Client: A tyrosine sits midway along the strand my minibinder is modelled against, on a HotDog ACOT-type domain-containing protein.

The target: MRQPGDISFRTRKWVKPEDLNANGTLFGGSLLRWIDEEAAIYAIVQLGNRRAVTKYMSEIEFVSSAVEGDLIEMGLTATRFGRTSLTMRAQVRNMITRELILSIDKIVFVSLDENGEPVPHGYTEITYDRDRIPAPTSPRRPQL

My starting binder: GKELLKQFAQPGSQLIELGKGLALVYVEGNKLIIYYLPDVSKKEKLKIFEVVIPDPEKLKELKEKKWTPEEIKELIKELEESIED

This is the structural model for those sequences.
Amino acid sequence: MRQPGDISFRTRKWVKPEDLNANGTLFGGSLLRWIDEEAAIYAIVQLGNRRAVTKYMSEIEFVSSAVEGDLIEMGLTATRFGRTSLTMRAQVRNMITRELILSIDKIVFVSLDENGEPVPHGYTEITYDRDRIPAPTSPRRPQL
Amino acid sequence: GKELLKQFAQPGSQLIELGKGLALVYVEGNKLIIYYLPDVSKKEKLKIFEVVIPDPEKLKELKEKKWTPEEIKELIKELEESIED
Repeated sequence: MRQPGDISFRTRKWVKPEDLNANGTLFGGSLLRWIDEEAAIYAIVQLGNRRAVTKYMSEIEFVSSAVEGDLIEMGLTATRFGRTSLTMRAQVRNMITRELILSIDKIVFVSLDENGEPVPHGYTEITYDRDRIPAPTSPRRPQL
Repeated sequence: GKELLKQFAQPGSQLIELGKGLALVYVEGNKLIIYYLPDVSKKEKLKIFEVVIPDPEKLKELKEKKWTPEEIKELIKELEESIED
């Protein structure tokens, strides 16, 4: 049973042959790329800013391997709202066995303005909705 | 340790020994990427810095730069000063 405040594992990946290193295990670079993408999406939702970018990751622990055909799941949660930054933590585990594959203690995103400079975001707590995302600036495309 | 960082190497990446530590540095897209192990015997202490370089000319310069251990140590020190600002 999940406890309040725990990581929610909302993203699943099926490990494919193209994701493997030469030894037939999930390439750490593929894994970190997937986490960075999920973290960016989370940061956009939390900061309401599509210009938010990764700045730093630390305490990255490669705990176990994954192989072709494994189902893995990833989850993240914010741990700190700075003035211009958002810190989160992440875990990746085997979906079936729940064996931990990777743990990241800190992933830090920075909110940028249109000139690429850090800008205060004004938030201090997690949102569980999409209430911070700005409305689209482009006309919607017709559906066929 | 050293084998951990080598798996992330890209064409043009540089592996730089920093005493007990090790850094892997390269440019990808509009970012300068630094994988840093303060101590190669402690894999769980891996740090990754991603620095956005908006200026294309600076980015090109960084792609061709040969980093010294002293330059990388100084850059990492600067980056760590404002991580969670």

Consultant: That is target Tyr56, flanked by Lys55 and Met57, whose backbones pair with the binder's fourth strand. Every structure and binding effect we discuss is computed, not measured.

Client: Could the binder edits p.Gln7Arg + p.Glu44Asp + p.Glu50Arg weaken the interaction?

Consultant: Yes, they likely weaken it. On the fourth strand, Arg50 replaces a like-charge pairing with a salt bridge to target Asp36, while helix residue Arg7 meets target Phe27. However, binder Val52 leaves target Val53. This variant cannot apportion the blame.

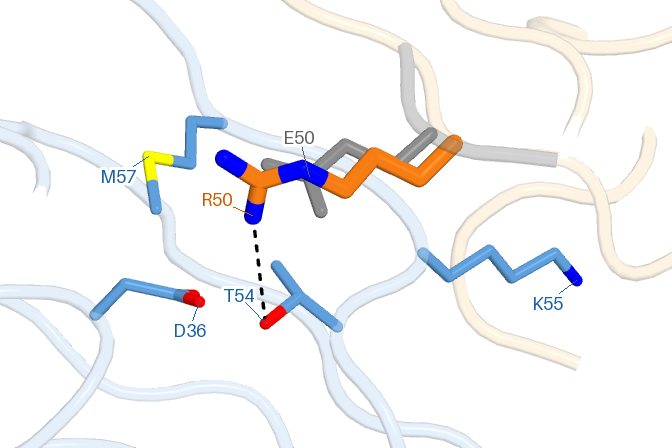
The p.Glu50Arg edit, old side chain gray and new orange, with target Asp36, Thr54 and Lys55 in blue. Only one of the repeated predictions is pictured each time, with dashes for its possible hydrogen bonds; only those that persist from model to model count as bonds in the text.

Client: Can I order p.Glu50Thr + p.Ile83Tyr + p.Glu84Thr without worrying about losing binding?

Consultant: No, binding likely drops. In the binder's tail, Tyr83 adds contact with target Lys55, but Thr84 loses glutamate's bonds to target Arg80, Ser85, Thr87 and Lys106. Binder Asp85 also loosens, so a dislodged tail may be responsible.

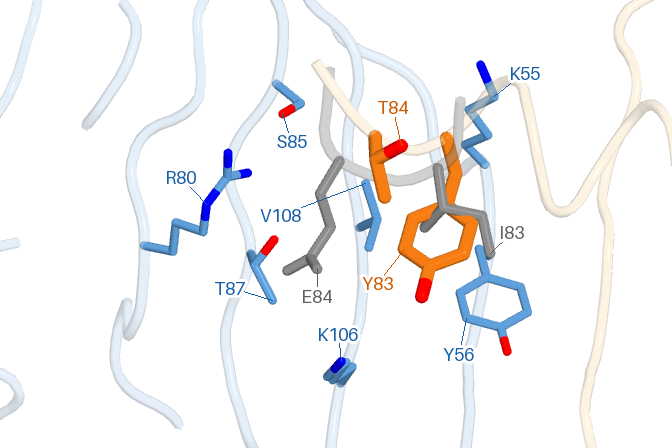
Edits p.Ile83Tyr + p.Glu84Thr with target Tyr56, Arg80 and Lys106.

Client: True or false: p.Gln7Thr + p.Lys43Ile + p.Lys47Leu makes a weaker binder.

Consultant: True, it is predicted to weaken. Strand residue Leu47 still rests against target Tyr56 and Ser58, and the other two only graze the target, so the contacts leave this unexplained.

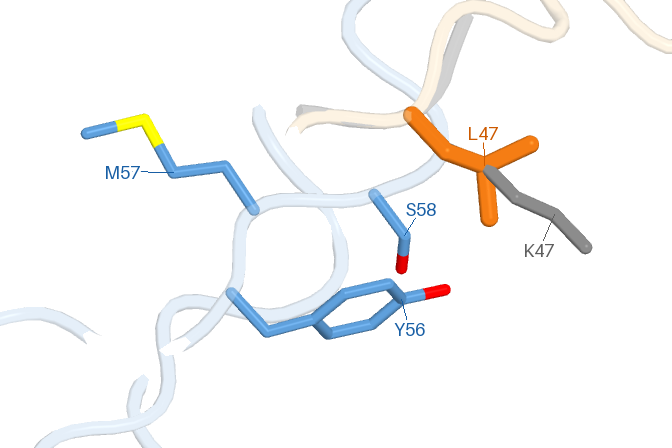
Edit p.Lys47Leu beside target Tyr56 and Ser58.

Client: Could p.Val52Tyr weaken the interaction?

Consultant: Unlikely; it should stay similar. This strand position trades target Val53 for Leu112 and Gly116, apparently an even exchange.

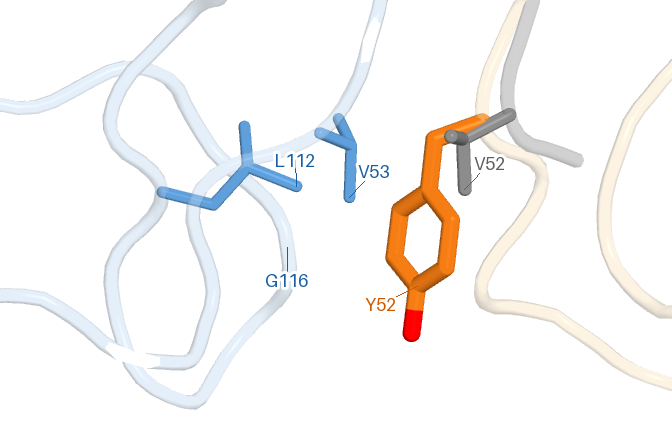
Edit p.Val52Tyr with target Val53, Leu112 and Gly116.

Client: Can I order p.Glu50Arg alone without losing binding?

Consultant: No, binding likely drops. Arginine gains a salt bridge to target Asp36 and a hydrogen bond to Thr54, but binder Leu4 and Val52 lose their hydrophobic contacts. That loss may outweigh the better charge match.

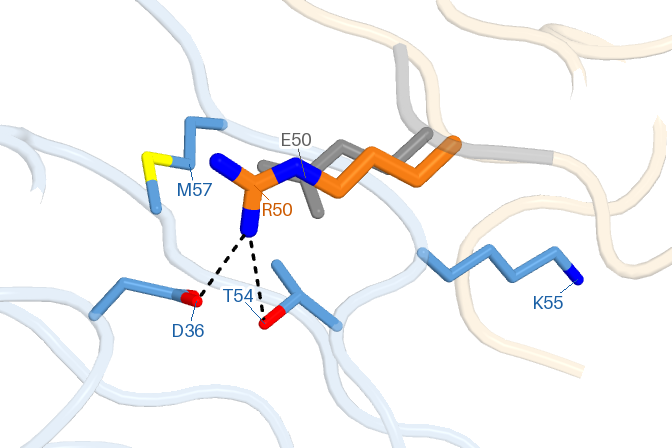
Edit p.Glu50Arg near target Asp36 and Thr54.

Client: True or false: p.Ile16Val + p.Lys31Arg weakens binding.

Consultant: False; predicted binding barely shifts. Binder position 16 stays off the interface, and Arg31, on the third strand, merely settles against target Val53.

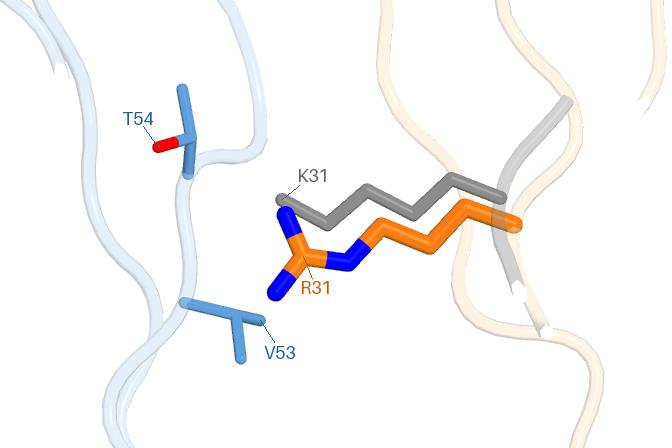
Edit p.Lys31Arg beside target Val53 and Thr54.

Client: Could p.Ile83Val loosen the binder's hold?

Consultant: Unlikely; it should stay similar. The shorter tail residue loses target Val108 but keeps Tyr56, suggesting some tolerance here.

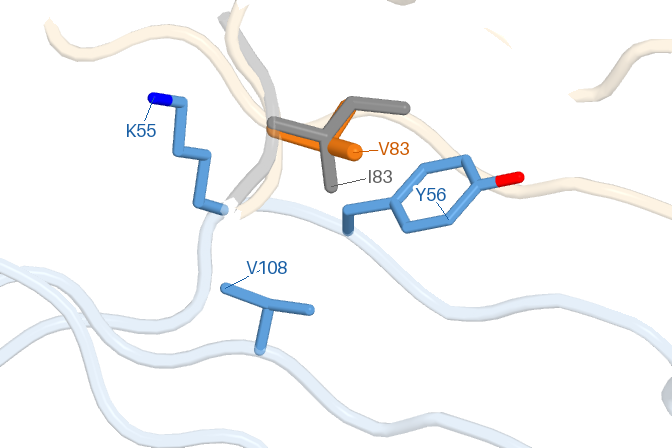
Edit p.Ile83Val with target Tyr56 and Val108.

Client: Can I order p.Glu50Phe without sacrificing binding?

Consultant: Yes, binding should improve. Phenylalanine removes the negative charge near target Asp36, keeps the backbone bond to Lys55, and lies across Thr54, Lys55 and Met57. Binder Lys45 also gains a salt bridge to target Glu61. Since arginine fares poorly, nonpolar coverage probably matters more than charge relief. This becomes the current lead.

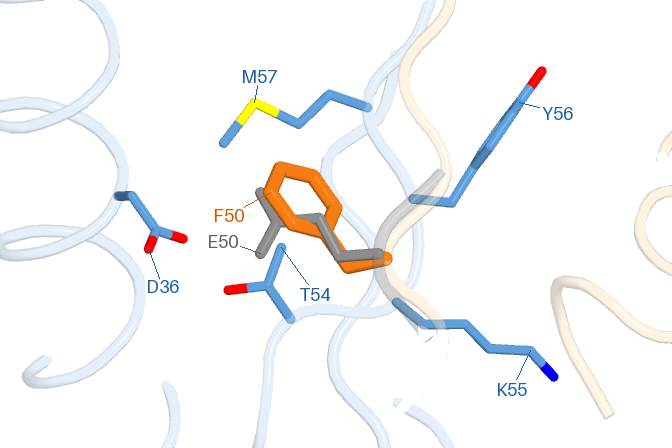
Edit p.Glu50Phe with target Asp36, Thr54, Lys55 and Met57.

Client: True or false: adding p.Lys47Gln + p.Val52Trp weakens the current lead.

Consultant: False, predicted binding strengthens. Gln47 adds a hydrogen bond to target Tyr56, and the broad Trp52 ring rests on target Val53, which valine only brushes in the current lead. Either could be responsible, and both carry forward.

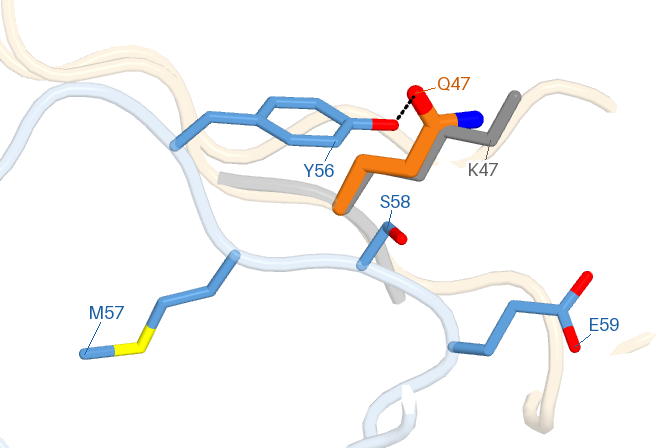
Edit p.Lys47Gln beside target Tyr56 and Ser58.

Client: Could p.Glu84Ile weaken the interaction?

Consultant: Yes, it likely does. Isoleucine still touches target Arg80 but loses the hydrogen bonds and salt bridge, while binder Asp85 releases target Arg83. Like threonine, it branches near the backbone, which may distort the tail.

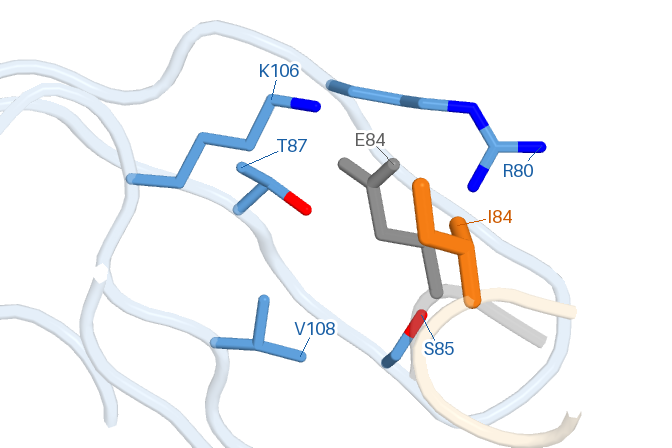
Edit p.Glu84Ile with target Arg80, Thr87 and Lys106.

Client: Can I order p.Phe8Val + p.Glu28Asp and keep my binding?

Consultant: No, binding likely drops. Phe8, on the first helix, covers target Gly28, Gly29, Leu32 and Phe62, and valine loses that patch. Binder position 28 makes no lasting contact either way, so the missing ring is the likelier cause.

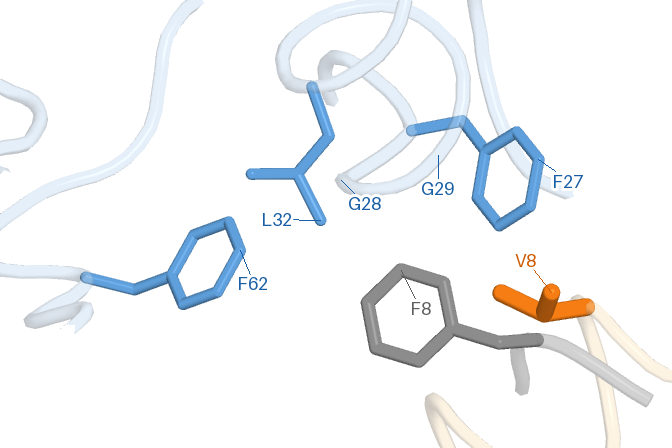
Edit p.Phe8Val with target Gly28, Gly29, Leu32 and Phe62.

Client: True or false: p.Glu44Ser + p.Phe50Val makes a weaker binder.

Consultant: True, by prediction. Val50 misses target Tyr56 and Met57, which the ring reaches, and loop residue Ser44 loses target Glu61. Both losses may contribute.

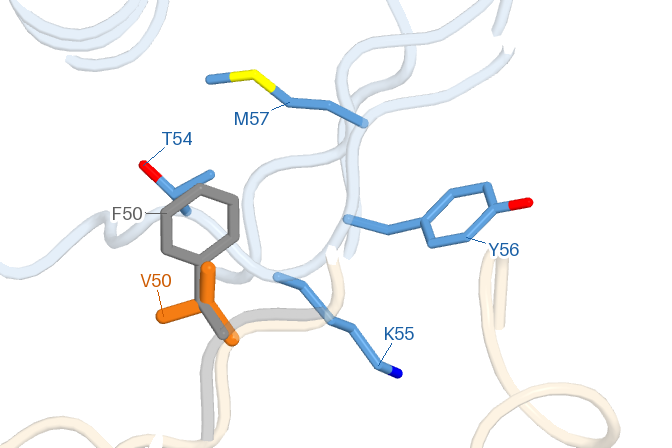
Edit p.Phe50Val beside target Thr54 through Met57.

Client: Could p.Lys31Arg alone weaken the interaction?

Consultant: Unlikely; it should stay similar. Arginine forms a salt bridge to target Asp36 where lysine has no stable partner, perhaps just repaying the cost of shedding water. The current lead stands.

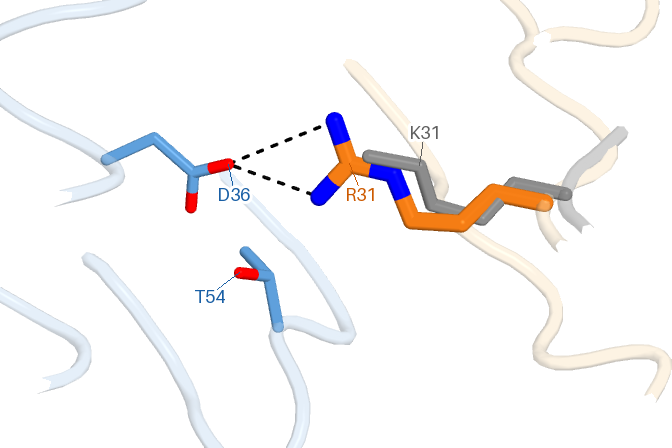
Edit p.Lys31Arg near target Asp36 and Thr54.

Client: Can I order p.Gln47Tyr + p.Glu84Ala + p.Asp85Trp without losing binding?

Consultant: No, predicted binding drops sharply. The binder's last two residues lose their salt bridges and their backbone bonds around target Arg83, Thr84 and Ser85. Tyr47 also forfeits the hydrogen bond to target Tyr56. The detached tail probably dominates, though no edit is isolated.

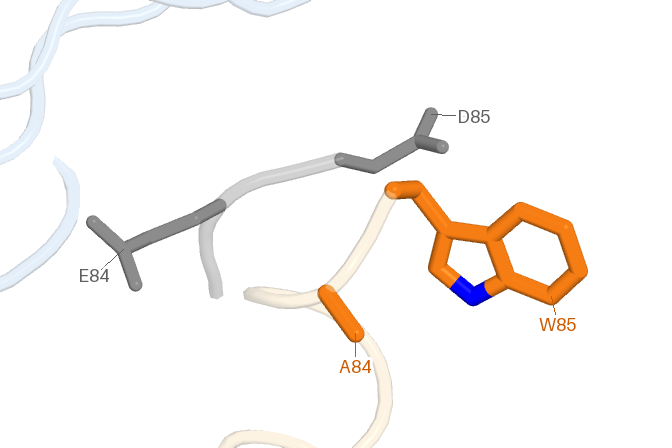
Edits p.Glu84Ala + p.Asp85Trp, with the old binder laid onto the new pose.

Client: True or false: p.Phe49Val + p.Asp85Ser weakens binding.

Consultant: True, it is expected to weaken. Ser85 loses the salt bridge and backbone bond to target Arg83. Strand residue Val49 still meets target Tyr56, but its smaller surface could matter too.

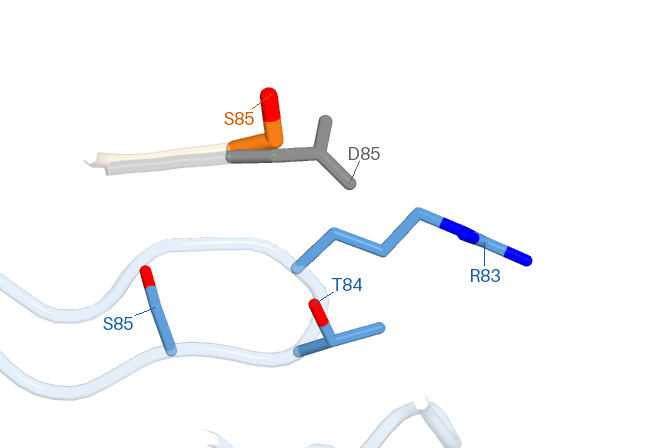
Edit p.Asp85Ser with target Arg83, Thr84 and Ser85.

Client: Could p.Lys43Pro + p.Leu46Phe + p.Glu84Phe weaken the interaction?

Consultant: Unlikely; it should strengthen it. Phe84 gives up the salt bridge but keeps the backbone bonds to target Arg80 and Ser85, and lies against Lys106 and Val108. In the binder's loop, Phe46 touches target Ile60 as leucine does, though without its backbone bonds, and Pro43 sits clear of the target. Credit cannot be divided; all three join the current lead.

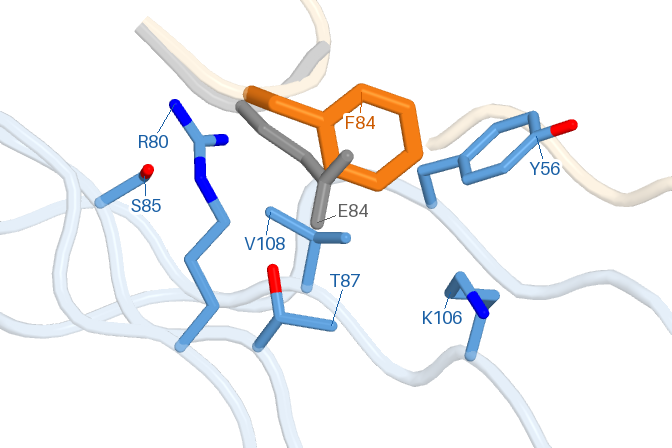
Edit p.Glu84Phe with target Arg80, Ser85, Lys106 and Val108.

Client: Can I order p.Asp85Asn without worrying about binding?

Consultant: Yes, binding should hold steady. Asparagine loses the salt bridge but retains backbone pairing with target Arg83, Thr84 and Ser85, suggesting that this pairing matters more than charge. The current lead keeps aspartate.

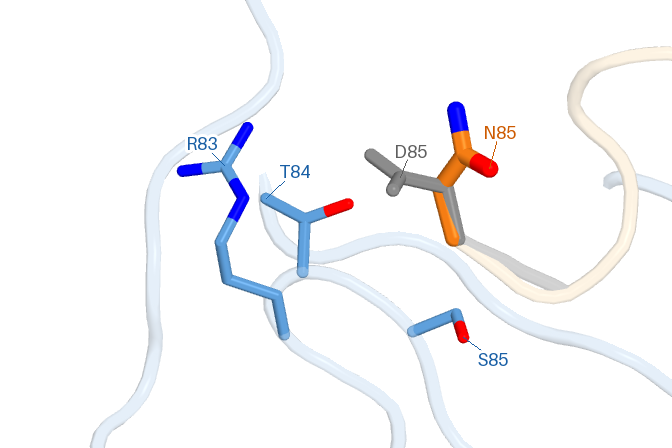
Edit p.Asp85Asn with target Arg83, Thr84 and Ser85.

Client: True or false: p.Phe46Leu + p.Phe49Val makes a weaker binder.

Consultant: True, modelled binding weakens. Leu46 still meets target Ile60, and Val49 target Tyr56, so their partners don't explain it. Smaller side chains may simply bury less surface.

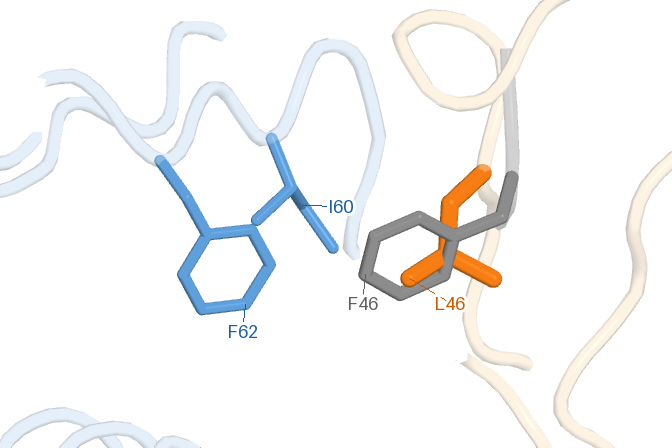
Edit p.Phe46Leu beside target Ile60 and Phe62.

Client: Which design comes out best?

Consultant: The one carrying p.Lys43Pro + p.Leu46Phe + p.Lys47Gln + p.Glu50Phe + p.Val52Trp + p.Glu84Phe. It is predicted to bind far better than the start, with a confidently modelled interface.

Its sequence: GKELLKQFAQPGSQLIELGKGLALVYVEGNKLIIYYLPDVSKPEKFQIFFVWIPDPEKLKELKEKKWTPEEIKELIKELEESIFD

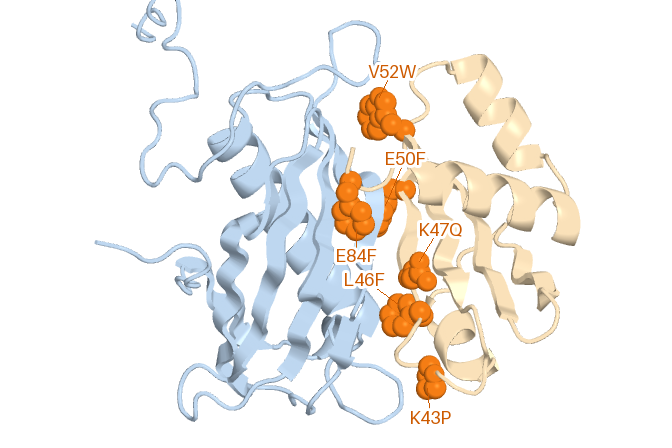
The final complex, target pale blue and binder pale orange, with changed side chains as orange spheres.

Client: So what does this target want from a binder?

Consultant: The predictions favor a strand paired through binder Ile48 and Phe50 with target Met57 and Lys55, surrounded by large nonpolar side chains. Phenylalanine at 50 has the clearest support. Combined edits also favor binder Phe8 over target Gly29 and Leu32, Phe46 on target Ile60, Trp52 on target Val53, and Phe49 and hydrogen-bonding Gln47 at target Tyr56.

They also favor a tail whose backbone bonds to target Arg80 and Arg83 through Ser85, with glutamate or phenylalanine at binder position 84 and aspartate or asparagine at 85. Avoid arginine at 50, isoleucine and probably threonine at 84, and shrinking the interface rings to valine. An added salt bridge alone is no reason to expect tighter binding.